Mutating a nanobody against a four helix bundle protein

The target is a four helix bundle protein from Candidatus Uhrbacteria.

Target sequence: MFDFEKLVAYQKAKEVNQKIQKILIDKKINAFLRDQLYRASVSMVINIAEGTGKLSKQDRKNFYVISRGSVFECASLLELICDENIITNKELVNLKSNLEEVSRLLSGLINSFTK

Starting nanobody, numbered sequentially along the chain: QVQLQESGGGLVQPGGSLRLSCAASGSVSSILYEGWYRQPPGKQREWVATILVLGSTVYADSVKGRFAISRDNAKNTVYLQMNDLKPEDTAVYYCNAQTVPEESWGQGTQVTVSS

Here is the predicted structure of the unmutated complex.
């Protein structure tokens, strides 16, 4: 079992990514927005996994910072998709709540290395 | 495959500026995000900056406020504007591009900050 599989941040990011992937499959979304949301969501997840594979604490922190940036991009793209009436405001609020949790977990990991 | 070519390194006095360029070619549509790393003399390679899917930027603490990463999608080129350069910024600077599942690196360009 890889170390990243044990991280709550990875588990929660993977869960949000699964919800986002379902939206990408089920909804008719502009091709540009679809591609950007897919890439941002994948980036969120893979950077947590890559961070756990690094030996140095600074390298781990750097990947978590990149992942958190991708979380913010996912939230922004989902707001745009909601503005297009592709998802409901209730769906948006739920997805953002999940993303905010991932962001808080990543911030905790980042702050553990800053000092 | 993605090929990366850095340029713009050189010798500069403390307080000076340089702009690095990284031209990407090949399978550029597969790139999730790009960034810059550097390797100071006798030290491990360290992260400098990343530009994300939507163009959001994230920076290492040591360069925040002095360095700016940007991207010109028409030219498939990423830039690193380095201002207020200090002797500790002396390093070989590497361009990096992340795809799934691999990453690509340039050959590096030398930046030397010396009076």
């Amino acid at each position: 079992m890889f170390d990243f599989e044990k991280l709550v941040a990875y588990q929660k990011a993977k869960e949000v990514n699964q919800k986002i992937q379902k939206i990408l499959i089920d909804k008719k979304i502009n091709a540009f927005l679809r591609d950007q949301l897919y890439r941002a969501s994948v980036s969120m997840v893979i950077n947590i996994a890559e961070g756990t594979g690094k030996l140095s604490k600074q390298d781990r922190k750097n990947f978590y910072v990149i992942s958190r940036g991708s979380v913010f991009e996912c939230a922004s793209l989902l707001e745009l998709i909601c503005d297009e009436n592709i998802i409901t405001n209730k769906e948006l609020v739920n997805l953002k709540s999940n993303l905010e949790e991932v962001s808080r977990l990543l911030s905790g990991l980042i702050n553990s290395f800053t000092k | 495959q993605v090929q990366l070519q850095e340029s713009g390194g050189g010798l500069v006095q403390p307080g000076g500026s340089l702009r690095l360029s990284c031209a990407a070619s090949g399978s550029v549509s597969s790139i999730l995000y790009e960034g810059w790393y550097r390797q100071p003399p006798g030290k491990q390679r360290e992260w400098v900056a990343t530009i994300l899917v939507l163009g959001s930027t994230v920076y290492a603490d040591s360069v925040k406020g002095r360095f700016a990463i940007s991207r010109d999608n028409a030219k498939n080129t990423v830039y690193l504007q380095m201002n207020d350069l200090k002797p500790e910024d002396t390093a070989v600077y590497y361009c990096n591009a992340q795809t799934v599942p691999e990453e690509s690196w340039g050959q590096g360009t030398q930046v030397t900050v010396s009076s």

Every structure and binding effect here is a computer prediction, not a measurement.

Q: What does I31N do in the nanobody's CDR1?

A: Computed binding stays about level. Either residue hydrogen bonds to the target's R39 through its backbone, which may be why a polar side chain can replace a hydrophobic one. The starting sequence remains the working design.

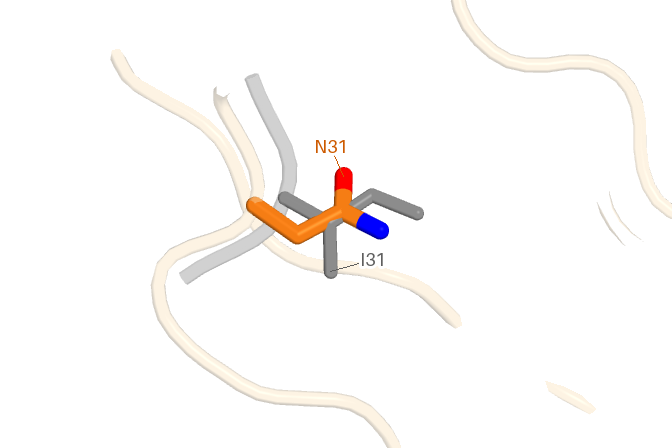
I31N, with no target residue near enough to draw; close-ups show old side chains in gray, new ones in orange and target residues in blue. In every panel, a dashed line is a polar contact in that particular model; the text goes by what most predictions agree on, which may be fewer bonds.

Q: How does Y33F+L54F, in CDR1 and CDR2, compare?

A: It is predicted to weaken binding, and is dropped. Y33 lies against the target's S43, N47 and I66 and hydrogen bonds to N47, while L54 meets the target's Q36, E73 and L77. The variant cannot be placed reliably, but removing the tyrosine hydroxyl or adding bulk at 54 could each be costly.

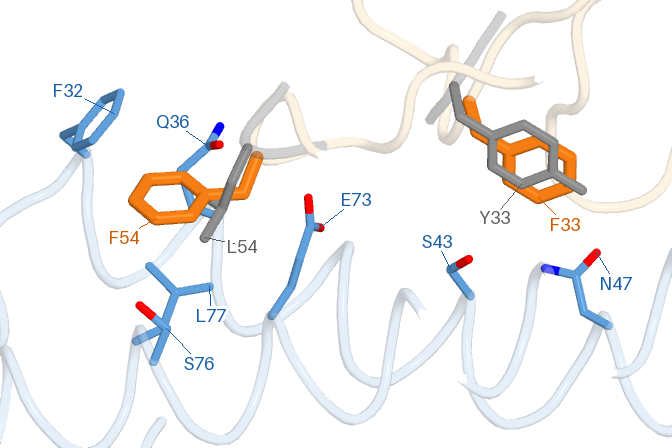
Y33F+L54F with target residues including Q36, S43, N47, E73 and L77.

Q: What about S29D in CDR1 with Q98T in CDR3?

A: The pair is predicted to be tolerated, without real gain, so the working design stands. D29 keeps the serine's backbone hydrogen bond to the target's R39. Q98 only grazes the target's I46 and E50, so little seems lost when threonine makes no lasting contact. The nanobody's S56 adds a backbone bond to the target's E73.

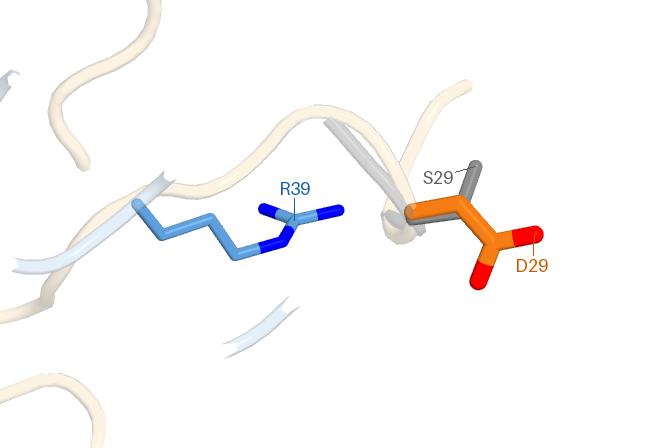
S29D beside the target's R39.

Q: How does L54E+V100I fare?

A: Computed binding goes down sharply, and neither mutation is kept. V100, in CDR3, only brushes the target's V42 and I46, whereas L54 rests on the target's E73. A glutamate beside that acid would plausibly be repelled, though with two mutations and no dependable model of the complex, this is an inference.

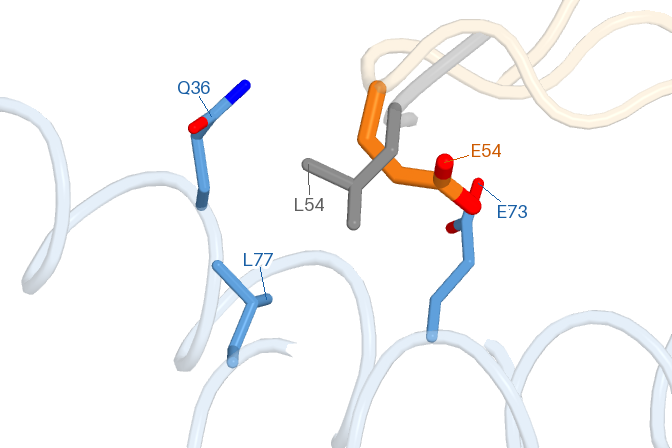
L54E laid onto the earlier design's pose, with the target's Q36, E73 and L77.

Q: What follows from L52R+L54N, both in CDR2?

A: The variant is predicted to diminish binding greatly and is set aside. L52 covers the target's G69 and E73. Glycine leaves a shallow patch on a helix that a leucine can fill, and a long, charged arginine may suit it poorly. Position 54 turns polar too, and the uncertain pose leaves the cause open.

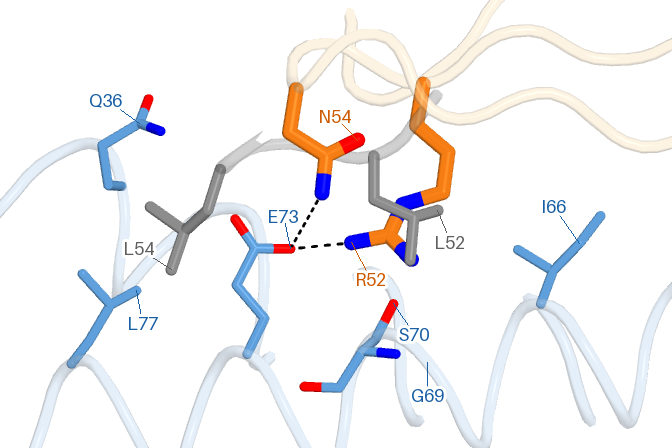
L52R+L54N with the target's Q36, I66, G69, S70, E73 and L77.

Q: And T50V+V53K, in the same loop?

A: This is predicted to be very damaging, so the working design is unchanged. T50 touches the target's I66, and V53 sits against the target's Q36 and R39. No trustworthy pose emerges. Valine keeps threonine's shape but lacks its hydroxyl, while lysine would bring length and positive charge next to that arginine.

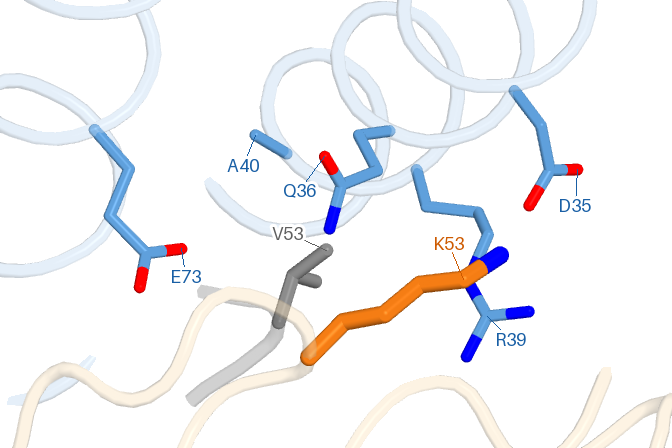
V53K laid onto the earlier design's pose, with the target's D35, Q36, R39, A40 and E73.

Q: What is the effect of Y33D+L52F?

A: Computed binding falls steeply, and the variant is discarded. Aspartate is probably too short to span the target's S43, N47 and I66 as the tyrosine ring does, and phenylalanine may fit poorly over the target's G69. The complex is too uncertain to confirm either idea.

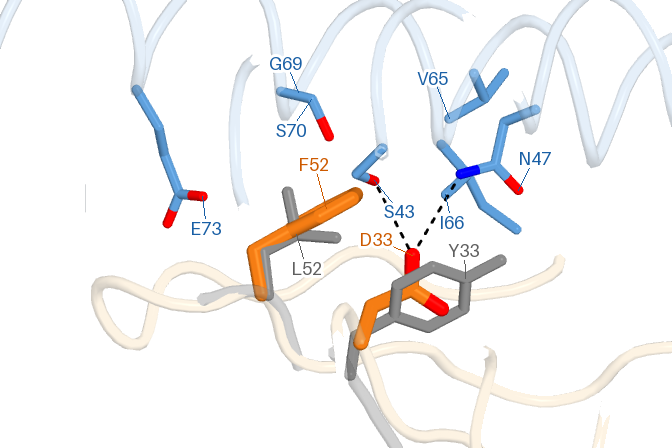
Y33D+L52F with target residues including S43, N47, I66, G69 and E73.

Q: What happens with V53A+Q98R?

A: It is predicted to boost binding greatly and becomes the working design. R98 reaches where glutamine hardly did, laying its chain on the target's I46 and forming a salt bridge with the target's E50. A53 gives up contact with the target's Q36 but still touches R39 and bonds to E73 through its backbone. The backbones of the nanobody's G55 and S56 now bond to E73 too, suggesting a better seated CDR2. This variant alone cannot divide the credit.

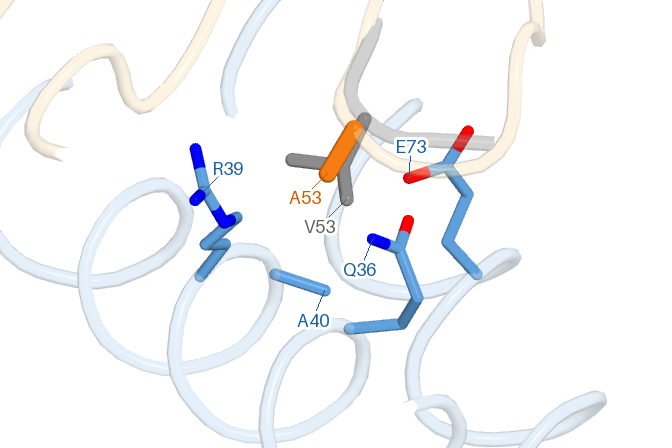
V53A with the target's Q36, R39, A40 and E73.

Q: Where does I31V+G55L lead?

A: It is predicted to weaken binding and is not carried forward. V31 preserves the backbone bond to the target's R39, but L55 loses glycine's backbone bond to the target's E73 and scarcely reaches it. That points toward position 55, where a large side chain may disturb the loop.

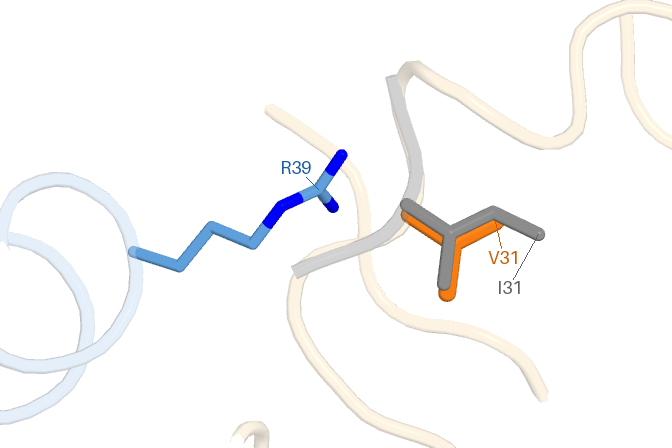
I31V beside the target's R39.

Q: How does T50V+R98S perform?

A: Computed binding goes far down, and the working design stays. Serine has neither the reach to cover the target's I46 nor the charge to pair with E50. Still, no pose is reliable, and T50V, at the contact with the target's I66, has now appeared in two poor variants, so it may contribute.

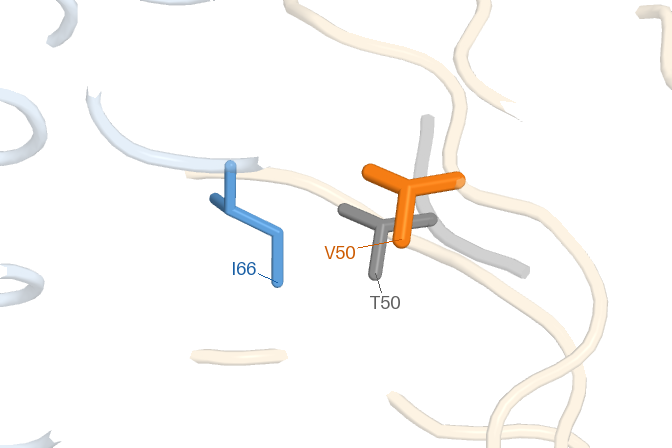
T50V beside the target's I66.

Q: What does L54A do by itself?

A: It is predicted to strengthen binding and joins the working design. Alanine lets go of the target's Q36 and L77, yet still nestles against E73 and keeps its backbone bond there. The lost contacts do not explain the gain; perhaps a small side chain lets the loop settle more comfortably around that glutamate.

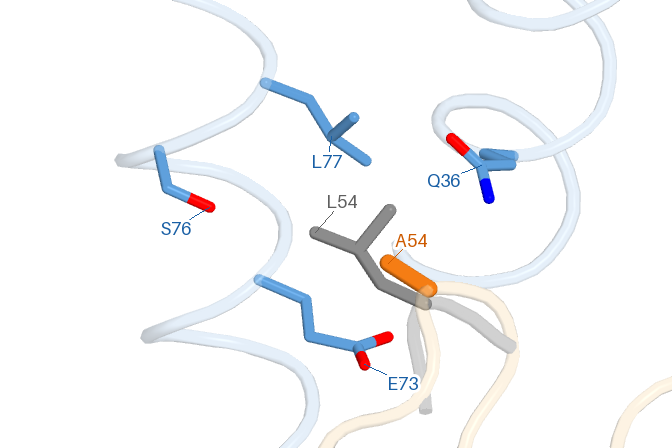
L54A with the target's Q36, E73, S76 and L77.

Q: What comes of I31M+L52F?

A: The pair is predicted to be highly damaging and is left behind. M31 retains the backbone bond to the target's R39. F52 adds the target's I66 to the G69 and E73 that leucine covers, but its neighbours lose out: the nanobody's T50 leaves I66, V58 leaves the target's V65, and A53 loses its backbone bond to E73. The ring seems to wedge CDR2 away from the helix.

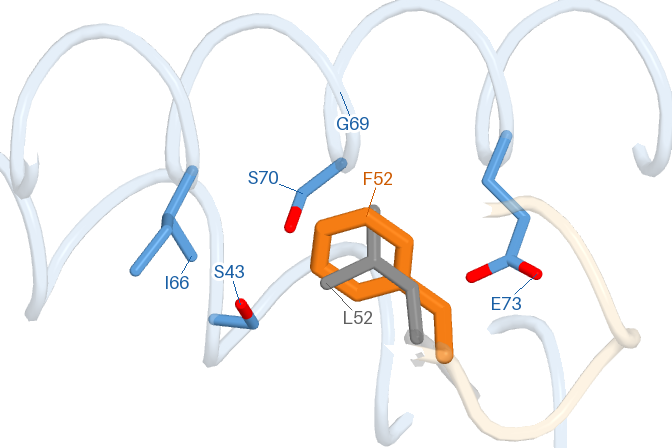
L52F with the target's S43, I66, G69, S70 and E73.

Q: What is the result of I31K+R98L?

A: It is predicted to diminish binding severely, and neither mutation stays. The variant has no convincing pose. Leucine might cover the target's I46 but cannot form a salt bridge with E50. Lysine at 31 also adds positive charge near the target's R39, so the loss cannot be pinned on position 98 alone.

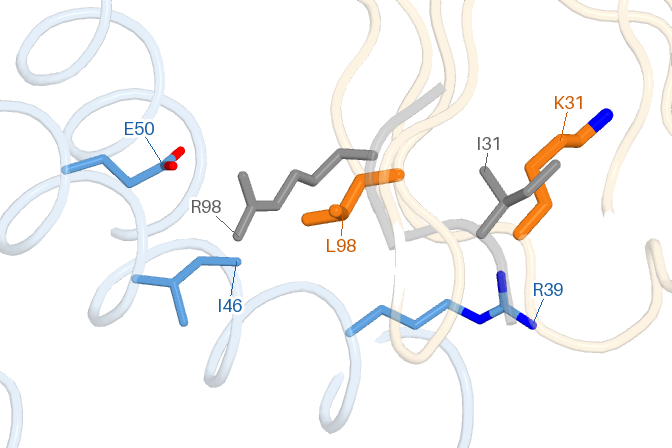
I31K+R98L laid onto the earlier design's pose, with the target's R39, I46 and E50.

Q: How about G55A in CDR2 with E103M in CDR3?

A: Computed binding goes up, and both enter the working design. E103 sits close to the target's E50, one negative charge near another. Methionine removes that likely repulsion and rests on the target's F63, a good hydrophobic partner. A55 keeps the backbone bond to the target's E73 that leucine lost. The visible gain is at 103, but neither mutation is tested alone.

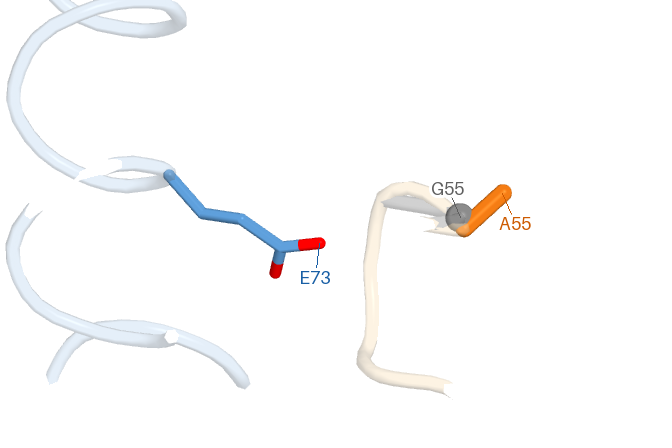
G55A beside the target's E73.

Q: What does A53G change?

A: It is predicted to weaken binding, so alanine stays. In the working design, A53 tucks against the target's R39 and A40 while its backbone bonds to E73. Glycine loses these contacts and only skims Q36 and E73. A new backbone bond from the nanobody's A54 to the target's Q36 apparently cannot make up for the missing methyl group and a more flexible loop.

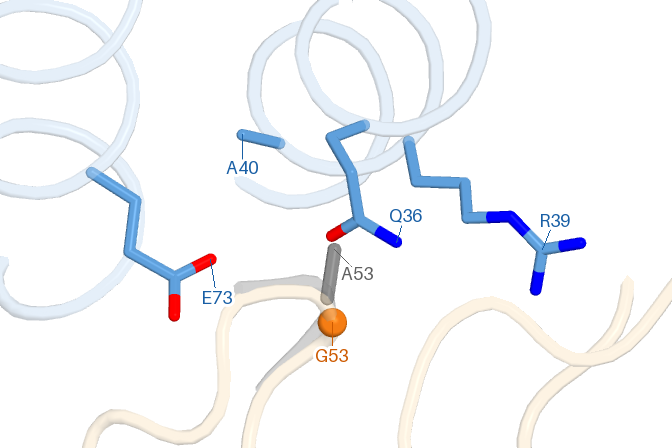
A53G with the target's Q36, R39, A40 and E73.

Q: How does CDR1 respond to I31A+Y33L?

A: Computed binding drops heavily, and the pair is not kept. L33 finds no stable contact in place of tyrosine's hold on the target's S43, N47 and I66. Both A31 and the nanobody's S29 lack their former backbone bonds to the target's R39. The loop appears to lose its footing, though either mutation could start that.

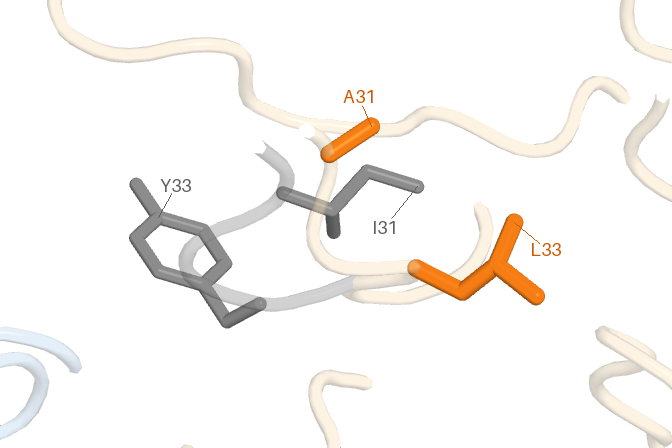
I31A+Y33L, with the old binder laid onto the new pose and no target residue near enough to draw.

Q: What does T50N+L52Q do to CDR2?

A: It is predicted to diminish binding, leaving the working design as it is. N50 still touches the target's I66. Q52 hydrogen bonds to the target's S70 and the backbone of I66 and still meets E73, but no longer covers G69, while the nanobody's V58 slips off the target's V65. Polar groups must shed water to form such bonds, which may not repay the lost hydrophobic fit.

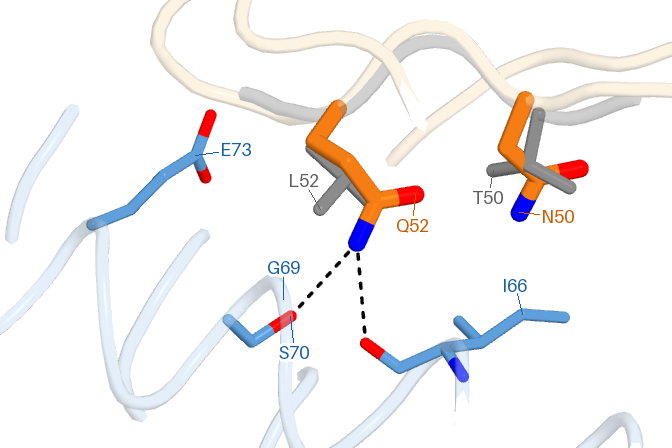
T50N+L52Q with the target's I66, G69, S70 and E73.

Q: And L32I, in CDR1?

A: It is predicted to be tolerated, with no clear change, and is not adopted. L32 now leans on the target's R39 and V42, while isoleucine keeps only R39. The V42 contact therefore looks dispensable.

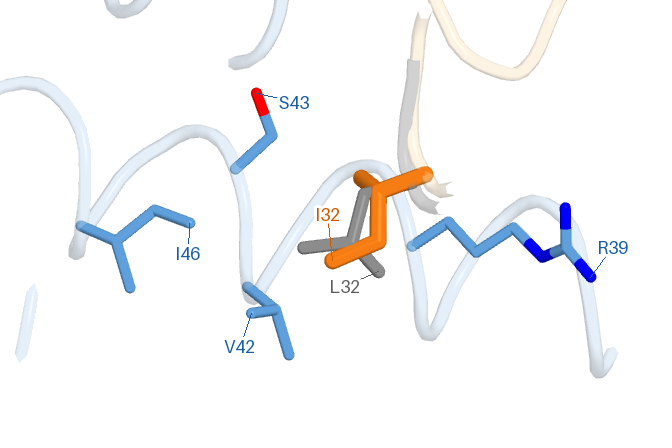
L32I with the target's R39, V42, S43 and I46.

Q: What does A53V do on its own?

A: Computed binding goes down, and alanine is retained. Valine keeps alanine's contacts with the target's R39, A40 and E73, and also presses on Q36 and bonds to it through its backbone. These added contacts do not explain the decline; the branched side chain may crowd a tight spot. The result suggests that V53A contributed to the earlier gain.

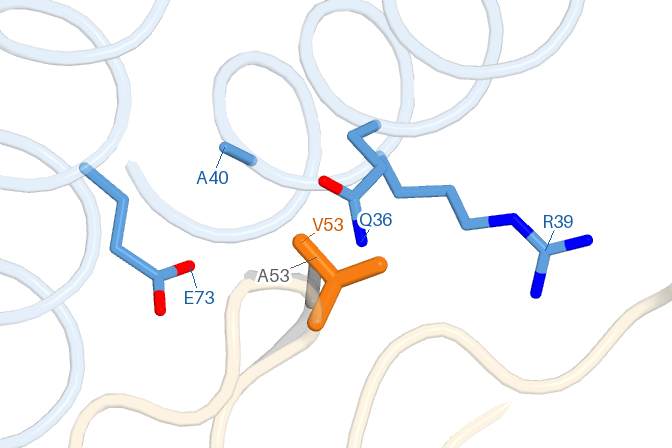
A53V with the target's Q36, R39, A40 and E73.

Q: Which design is best overall?

A: The one carrying V53A+L54A+G55A+Q98R+E103M. It is predicted to bind far better than the starting nanobody, and its interface is modelled with confidence.

Final sequence: QVQLQESGGGLVQPGGSLRLSCAASGSVSSILYEGWYRQPPGKQREWVATILAAASTVYADSVKGRFAISRDNAKNTVYLQMNDLKPEDTAVYYCNARTVPEMSWGQGTQVTVSS

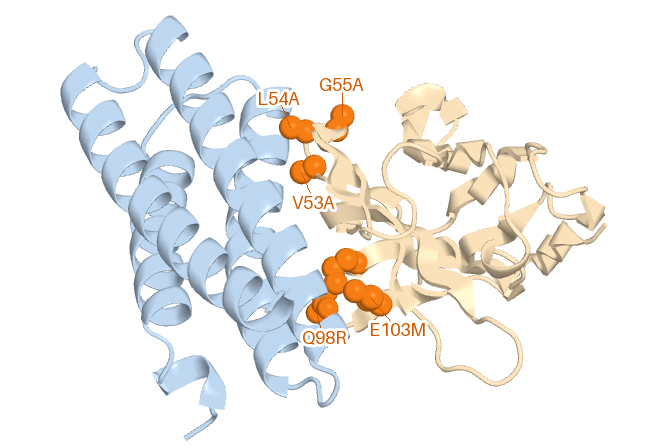
The final complex, with the target pale blue, the nanobody pale orange and side chains that differ from the start as orange spheres.

Q: What does this target want from a binder?

A: The predictions favor a compact CDR2 around the target's E73, with the backbone of nanobody positions 53 to 56 and the serine at 56 supplying hydrogen bonds. Alanine outdoes both glycine and valine at 53, outdoes leucine at 54, and fits at 55. Leucine at 52 suits the patch over the target's G69, with threonine at 50 beside I66.

In CDR1 they favor tyrosine at 33, reaching the target's S43, N47 and I66, and a hydrophobic residue at 32 against R39. Positions 29 and 31 bond to R39 through the backbone and accept some substitution. In CDR3 they favor arginine at 98 for the target's I46 and E50, and methionine at 103 for F63, although neither is tested alone. The nanobody's W47, V58 and D61, never varied, complete the modelled interface at the target's N62 and I66, V65, and K61, respectively.

The predictions argue against bulky or charged side chains at 52 to 55, replacing Y33 or R98, and placing like charges near the target's R39, E50 or E73, though much of that evidence comes from paired mutations. Here, added contacts can come with weaker predicted binding, so the fit of the whole loop seems to matter more.